# Maturing a Nanobody Against a YpoC-like Protein, One Change at a Time

The target is the YpoC-like domain-containing protein from Anoxybacillus.

Target sequence: MIVPKTFQHPLFFSADFIDTHTFQPFPMMMKHVPFYYDITQKEEPWQQKECALPAIFQLWEEEKRELAPLFAARQANKAKEGIVRGISYFLCALHWLNERAVSNVYEWEKEVQSLPLRPLNVVDRLSFIFVRPTLHHSFVQLDELFTELMKLFYKQMAQQKRD

Starting nanobody, numbered sequentially from its first residue: DVQLQESGGGLVQAGGSLRLSCAASGSISSFLQAGWWRQAPGKEREFVARIWKSGSTYLADSVKGRFTISIDSAENTLALQMNRLKPEDTAVYYCFAQNSSAYWGQGTQVTVSS

Computed backbone of the complex, before any changes:
Amino acid sequence: MIVPKTFQHPLFFSADFIDTHTFQPFPMMMKHVPFYYDITQKEEPWQQKECALPAIFQLWEEEKRELAPLFAARQANKAKEGIVRGISYFLCALHWLNERAVSNVYEWEKEVQSLPLRPLNVVDRLSFIFVRPTLHHSFVQLDELFTELMKLFYKQMAQQKRD
Amino acid sequence: DVQLQESGGGLVQAGGSLRLSCAASGSISSFLQAGWWRQAPGKEREFVARIWKSGSTYLADSVKGRFTISIDSAENTLALQMNRLKPEDTAVYYCFAQNSSAYWGQGTQVTVSS
Repeated sequence: MIVPKTFQHPLFFSADFIDTHTFQPFPMMMKHVPFYYDITQKEEPWQQKECALPAIFQLWEEEKRELAPLFAARQANKAKEGIVRGISYFLCALHWLNERAVSNVYEWEKEVQSLPLRPLNVVDRLSFIFVRPTLHHSFVQLDELFTELMKLFYKQMAQQKRD
Repeated sequence: DVQLQESGGGLVQAGGSLRLSCAASGSISSFLQAGWWRQAPGKEREFVARIWKSGSTYLADSVKGRFTISIDSAENTLALQMNRLKPEDTAVYYCFAQNSSAYWGQGTQVTVSS
């Protein structure tokens, strides 16, 4: 898989090509390749947000269960990959809540600022996490961002419910 | 581990119908999602249809209006009803189911003659 220039942020990718020999259906490729569905345009989970966002929220819960012990044991140096996965999950879920794919991770701030549905001050809060991903505060803040995103999601689902 | 086994493939004339079934060794209603993928010769495996645990379904644009996906809880099977088949539907069809892990069937050949 060739990584488009708009996705070549060094936090997520160290090369412009990723070997994707093993294929797995949504959401499993997200664990291995950040923004896989957004880059490949496969399965179109942003058109299935009612079921796709809960799947991402579950991925974050699984990641939290792995990350919390690392911080408790003062092994924050081992948390970077999990936090980076969590950031990619959050950006995907945030865009998909707005029914569109992530299209630019290199200039993610502009993308996120344009989204109608988003957590308060999300750009500033997420920017801190990008710079200091292994701080315990960054983990706590990322989890708070997910909680706020979940509240936005379920509020929207309740307002759009018919019958 | 869950084992998945497809059946119902075969040769059919264009415009015809086939019904694929996928039998599961575990409760198929307990998965987050289940569905069908297909692979034509020389092409990558492509999405056909899924059914979420909630019962919501999503079909690829190429098969919307012609294919229907369902779960029969009494038989513990996933089904794909394929109507108005076209030669471009010719492929090996794979059943999948996913919880914390993804499981695949071994595939069944569907051939649509012009």

Every structure and every effect below was computed by a structure prediction model, not measured, and real binding may differ.

## 1. Phe96 to Leu

The first mutant changed Phe96, in CDR3, to Leu, and predicted binding was much stronger. In the starting design, Phe96 packed on the target's Pro25, and Leu96 kept that contact. Nearby, the binder's Gln98 gained packing on target Pro25 and a hydrogen bond to the backbone of target Phe26, while the binder's Arg45 came to rest on target Phe23. The smaller Leu may have given its neighbours room to settle. Leu96 joined the baseline.

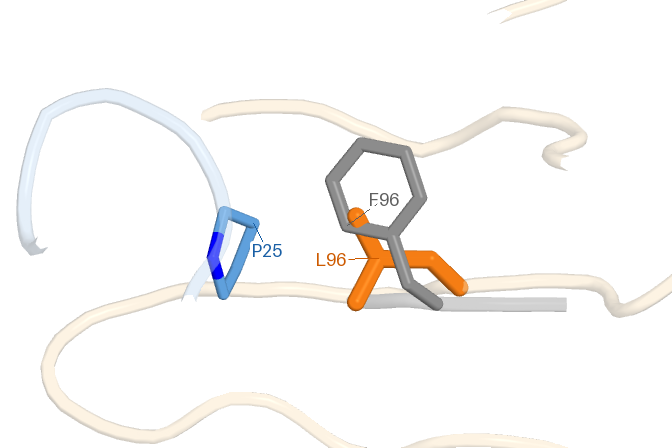
Phe96 to Leu beside the target's Pro25, with the old side chain in gray, the new one in orange and the target in blue. Here and below, any dashes link polar atoms that lie close in one sampled model; the description keeps to bonds found in a majority of the models.

## 2. Gln33 to Met

This mutant changed Gln33, in CDR1, to Met, with a large predicted loss. Gln33 had made a hydrogen bond to the backbone of target Phe26. Met33 only grazed target Pro25 and Phe26, and the binder's Arg45 and Tyr58 each lost a contact as well. The likely reason is polarity: Met cannot replace the hydrogen bond that Gln's side chain made. The baseline kept Gln33.

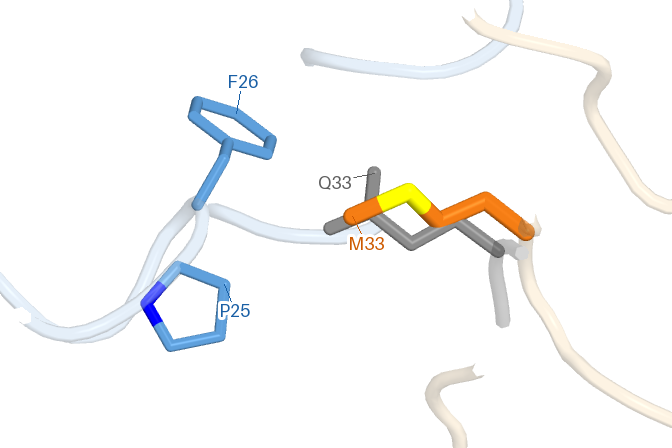
Gln33 to Met, near the target's Pro25 and Phe26.

## 3. Ser54 to Leu, Tyr58 to Phe and Asn99 to Val

This mutant carried three changes: Ser54 to Leu and Tyr58 to Phe in CDR2, and Asn99 to Val in CDR3. Predicted binding was weaker. Phe58 still packed on target Gln47 and Gln48, and also on target Glu44, but the hydrogen bonds Tyr58 had made to Glu44 and Gln47 were gone. Leu54 made only slight contact with target Glu50, and Val99 had no lasting contact. The binder's Gln98 also lost its hold on target Pro25 and Phe26. With three changes made together, the loss cannot be pinned on any one of them. The baseline was unchanged.

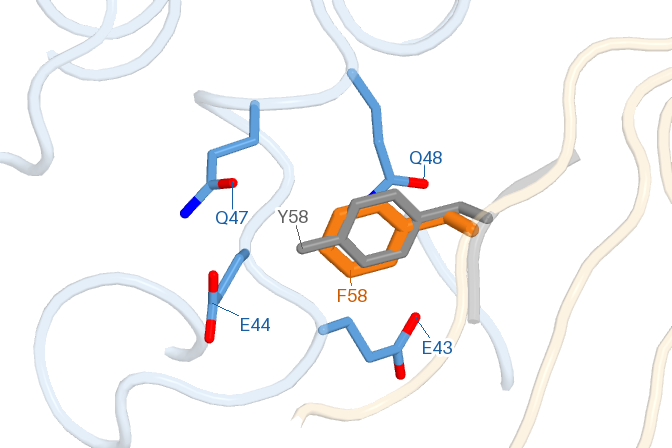
Tyr58 to Phe, one of the three changes, near the target's Glu43, Glu44, Gln47 and Gln48.

## 4. Asn99 to Met

Here Asn99, in CDR3, became Met, and predicted binding was weaker. Asn99 had been only lightly in touch with target Met28, and Met99 made no lasting contact at all. The binder's Gln98, next door, lost its hydrogen bond to the backbone of target Phe26. A longer, greasier side chain that finds no partner may have disturbed this loop, though the contacts do not prove it. Asn99 stayed in the baseline.

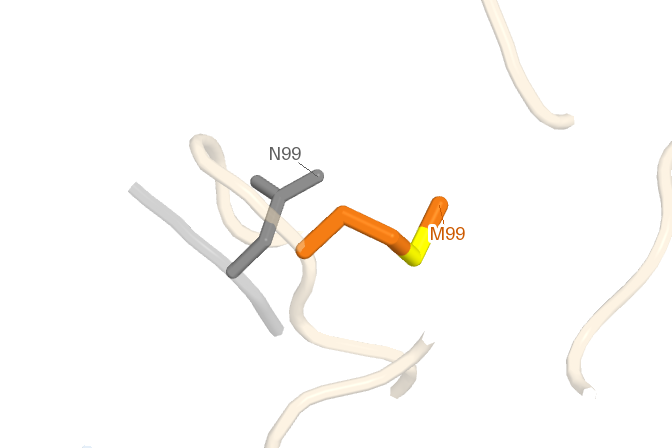
Asn99 to Met, with no target residue close enough to be drawn.

## 5. Leu32 to Ile

This mutant changed Leu32, in CDR1, to Ile, and predicted binding was weaker. Leu32 had lightly touched target Pro27 and Ala55, and Ile32 held on to neither. The binder's Tyr58 also lost its hydrogen bond to target Gln47. Both side chains are greasy and equal in size, so the difference probably lies in their shape. Leu32 was retained.

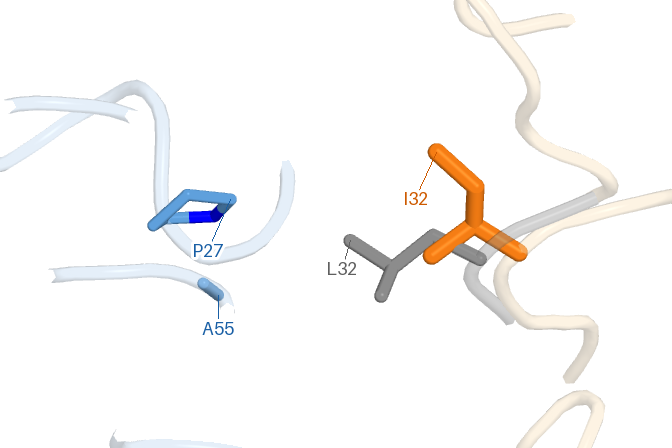
Leu32 to Ile, near the target's Pro27 and Ala55.

## 6. Arg50 to Tyr

Arg50, in CDR2, was changed to Tyr, and predicted binding fell sharply. Arg50 had formed a salt bridge with target Glu43 and a hydrogen bond to target Gln48. The model could not place the mutant reliably, so its new contacts cannot be read. Loss of the positive charge facing Glu43 is a reasonable explanation, since Tyr is neutral. The baseline kept Arg50.

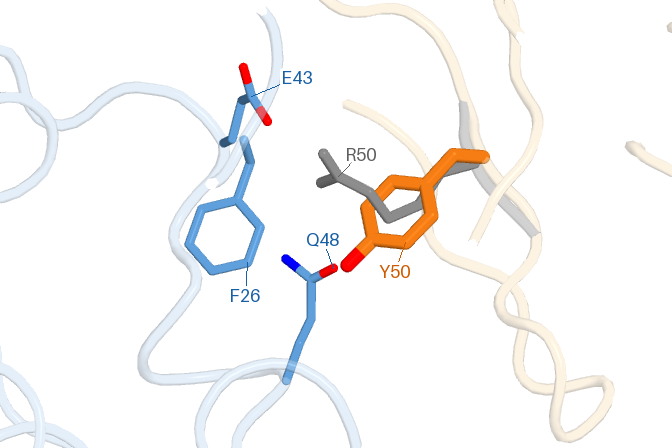
Arg50 to Tyr, laid onto the earlier design's pose, near the target's Phe26, Glu43 and Gln48.

## 7. Ser54 to Asn

This mutant changed Ser54, in CDR2, to Asn, and predicted binding was stronger. Ser54 had made slight contact with target Cys51; Asn54 made slight contact with both Cys51 and Glu50. Asn is larger than Ser but still polar, which may suit this position at the rim, although such faint contacts explain the gain only in part. Asn54 entered the baseline beside Leu96.

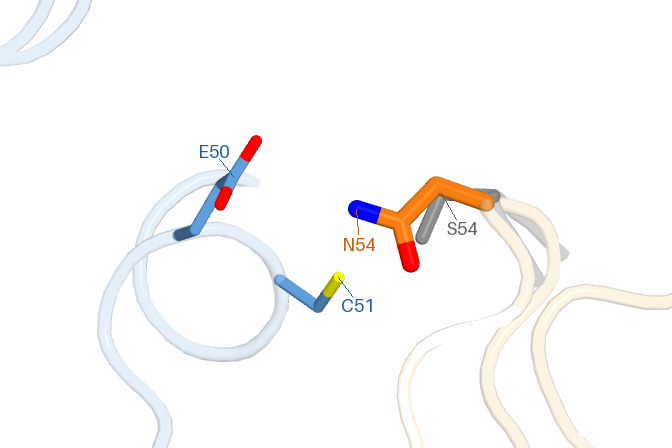
Ser54 to Asn, near the target's Glu50 and Cys51.

## 8. Gln98 to Pro

Gln98, in CDR3, was replaced by Pro, and predicted binding was essentially unchanged. Pro98 still packed on target Pro25 but lost the hydrogen bond to the backbone of target Phe26, and the binder's Ala102 lost its packing on Pro25. In return, the binder's Trp52 gained packing on target Ala52, and its Leu96 on target Phe23. These gains may have offset the losses. With no clear advantage, the mutant was not carried forward, and Gln98 remained.

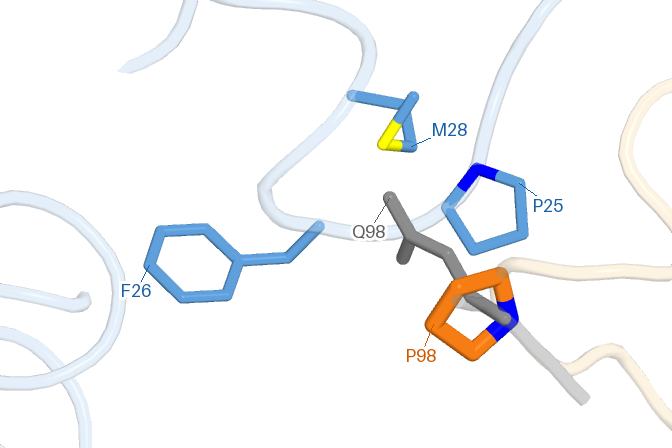
Gln98 to Pro, with the old binder laid onto the new pose, near the target's Pro25, Phe26 and Met28.

## 9. Gln33 to Val

This mutant put Val in place of Gln33, in CDR1, and the predicted loss was large. Gln33's hydrogen bond to the backbone of target Phe26 disappeared, and Val33 made no lasting contact with the target. The binder's Trp52 also stopped packing on target Gln48. As with Met at this position, a greasy side chain could not supply the missing polar contact. Gln33 stayed.

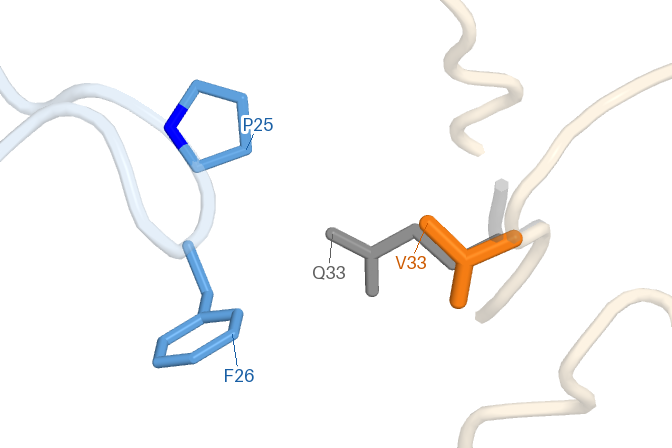
Gln33 to Val, near the target's Pro25 and Phe26.

## 10. Trp52 to Tyr

Trp52, in CDR2, became Tyr, and predicted binding was much weaker. Trp52 had packed on target Phe26, Gln48 and Cys51, with a hydrogen bond to Gln48. Tyr52 kept the hydrogen bond and the Cys51 contact but no longer packed on Phe26 or Gln48. The binder's Tyr58 lost contacts with target Gln47 too. Tyr's smaller ring probably covers too little of this surface. The baseline kept Trp52.

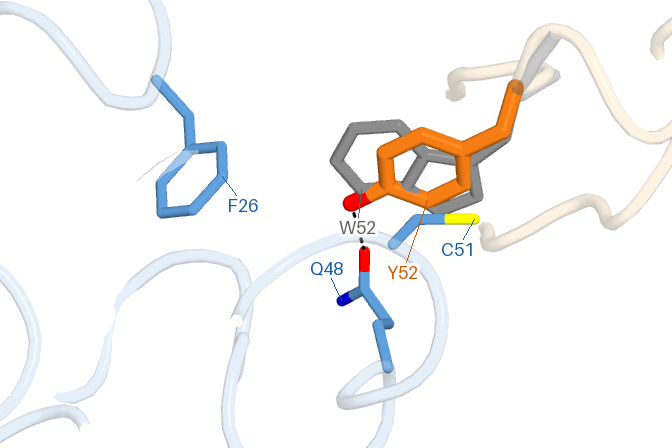
Trp52 to Tyr, near the target's Phe26, Gln48 and Cys51.

## 11. Ala102 to Val

This mutant changed Ala102, in CDR3, to Val, and predicted binding was weaker. Both residues packed on target Pro25, and the binder's Trp37 even gained packing on target Glu43. However, the binder's Gln98 lost both its packing on Pro25 and its hydrogen bond to the backbone of target Phe26. The bulkier Val may have crowded the loop. Ala102 was kept.

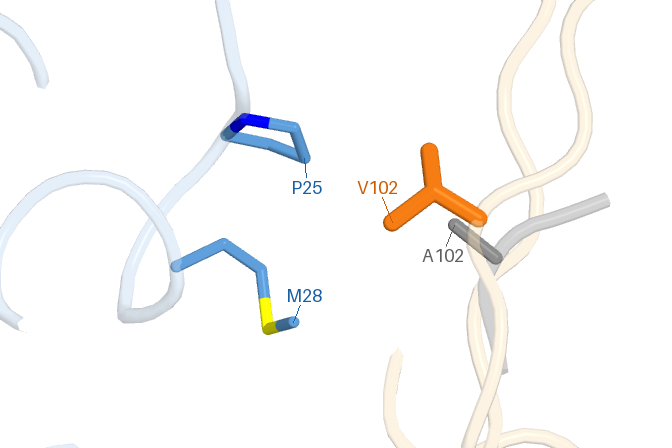
Ala102 to Val, near the target's Pro25 and Met28.

## 12. Trp52 to Phe

Trp52, in CDR2, was changed to Phe, with a large predicted loss. Trp52's packing on target Phe26, Gln48 and Cys51, and its hydrogen bond to Gln48, were the contacts at stake. The model gave no dependable placement for the mutant, so what replaced them is unknown. Phe is aromatic but smaller than Trp, which suggests that a ring alone is not enough here. Trp52 stayed.

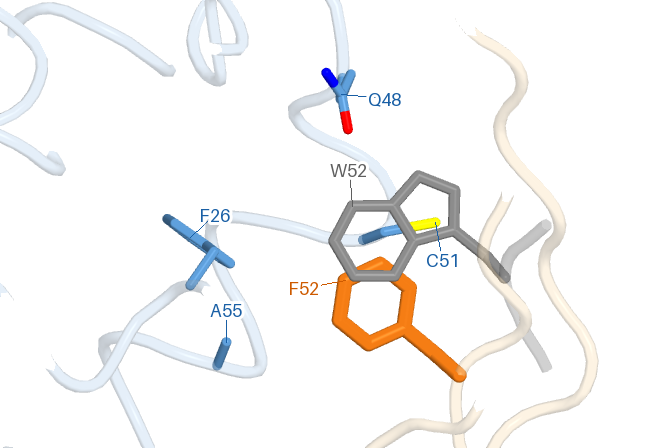
Trp52 to Phe, near the target's Phe26, Gln48, Cys51 and Ala55.

## 13. Tyr58 to Thr

In this mutant Tyr58, in CDR2, became Thr, and predicted binding was much weaker. Tyr58 had packed on target Glu44, Gln47 and Gln48 and made hydrogen bonds to Glu44 and Gln47. Thr58 merely brushed Gln48, and the binder's Arg50 lost its own hydrogen bond to Gln48. Thr has a hydroxyl but no ring, so the missing bulk is the likelier cause. Tyr58 remained.

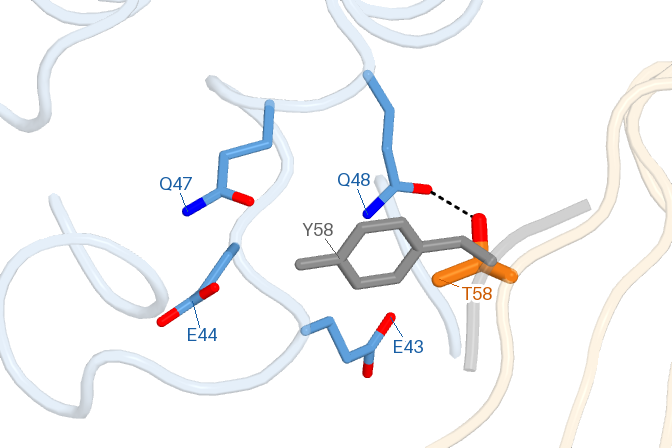
Tyr58 to Thr, near the target's Glu43, Glu44, Gln47 and Gln48.

## 14. Tyr58 to Phe, Gln98 to Asn and Ser100 to Arg

This mutant combined Tyr58 to Phe, in CDR2, with Gln98 to Asn and Ser100 to Arg, both in CDR3. Predicted binding was stronger. Phe58 kept its packing on target Glu44, Gln47 and Gln48 without Tyr58's hydrogen bonds. Asn98 preserved both the packing on target Pro25 and the hydrogen bond to the backbone of target Phe26. Ser100 had barely met target Met28, whereas Arg100 packed on target Glu62 and formed a salt bridge with it. The binder's Leu32 also gained packing on target Ala55. The new pairing of opposite charges is a plausible contributor, but the three changes were not separated. All three entered the baseline.

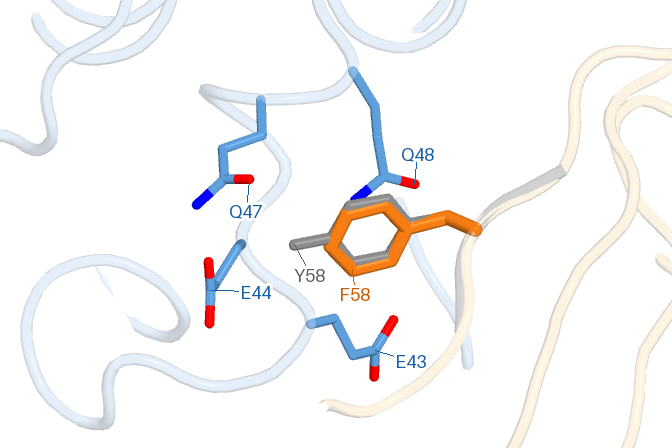
Tyr58 to Phe, one of the three changes, near the target's Glu43, Glu44, Gln47 and Gln48.

## 15. Trp52 to Ile

Trp52, in CDR2, was changed to Ile, and predicted binding was much weaker. The baseline Trp52 packed on target Phe26, Gln48 and Cys51 and made a hydrogen bond to Gln48. No trustworthy placement emerged for the mutant, so its contacts cannot be compared. Ile is greasy but much smaller than Trp and has no ring, a likely handicap on this broad patch. Trp52 was kept.

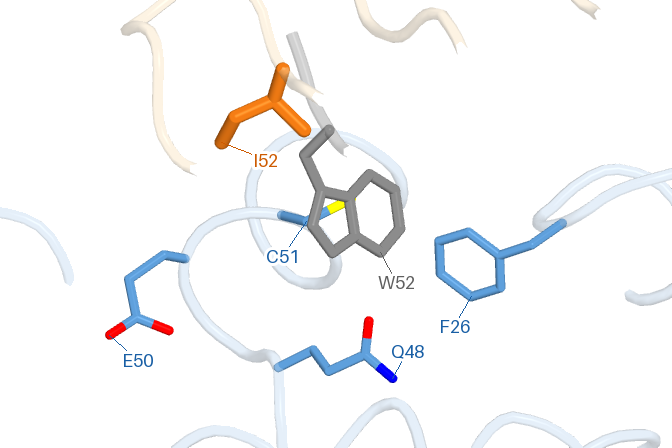
Trp52 to Ile, near the target's Phe26, Gln48, Glu50 and Cys51.

## 16. Arg50 to Tyr

Arg50 to Tyr, in CDR2, was tested on the baseline that now held Phe58, Asn98 and Arg100. The predicted loss was large, as it had been on the earlier baseline. Arg50's salt bridge with target Glu43 and hydrogen bond to target Gln48 were at stake, and the mutant's placement was too uncertain to read. The missing positive charge remains the simplest explanation. Arg50 stayed.

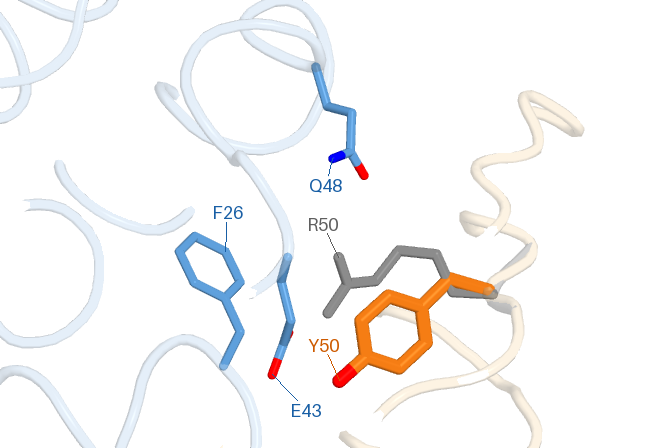
Arg50 to Tyr, laid onto the earlier design's pose, near the target's Phe26, Glu43 and Gln48.

## The best design

The overall best was the mutant from section 14, which carried Asn54, Phe58, Leu96, Asn98 and Arg100. Its predicted binding was much stronger than the starting design's.

Final nanobody sequence: DVQLQESGGGLVQAGGSLRLSCAASGSISSFLQAGWWRQAPGKEREFVARIWKNGSTFLADSVKGRFTISIDSAENTLALQMNRLKPEDTAVYYCLANNRSAYWGQGTQVTVSS

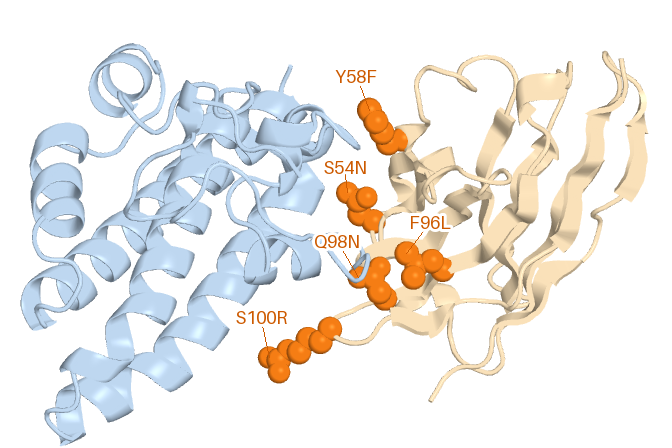
The whole final complex, with the target in pale blue, the binder in pale orange and the changed side chains as orange spheres.

## What this target wants from a binder

The predictions favored a binder that combines broad packing with a few well-placed polar and charged contacts. In CDR2, position 52 called for Trp: Tyr, Phe and Ile all brought large predicted losses. Position 50 called for a positive charge opposite target Glu43, and Tyr failed there on two baselines. Position 58 appeared to need an aromatic ring. Thr did badly, while Phe appeared in one weaker and one stronger combination, so the value of Tyr's hydroxyl is unsettled. At position 54, small and polar Asn was favored over Ser; Leu was tried only within a weaker combination.

In CDR1, Gln33 was best left alone, because neither Met nor Val could replace its hydrogen bond to the backbone of target Phe26. Leu was favored over Ile at position 32.

In CDR3, the loop facing target Pro25 favored Leu96 over Phe and Ala102 over Val. Position 98 was more tolerant: Pro changed little, and Asn was part of a stronger combination. At position 99, Met was unfavorable, and Val appeared only in a weaker combination. Arg100 looks promising opposite target Glu62, though its own share of the gain is unproven.

The things to avoid are greasy replacements for Gln33, smaller ones for Trp52, loss of the charge at position 50 and extra bulk at position 102.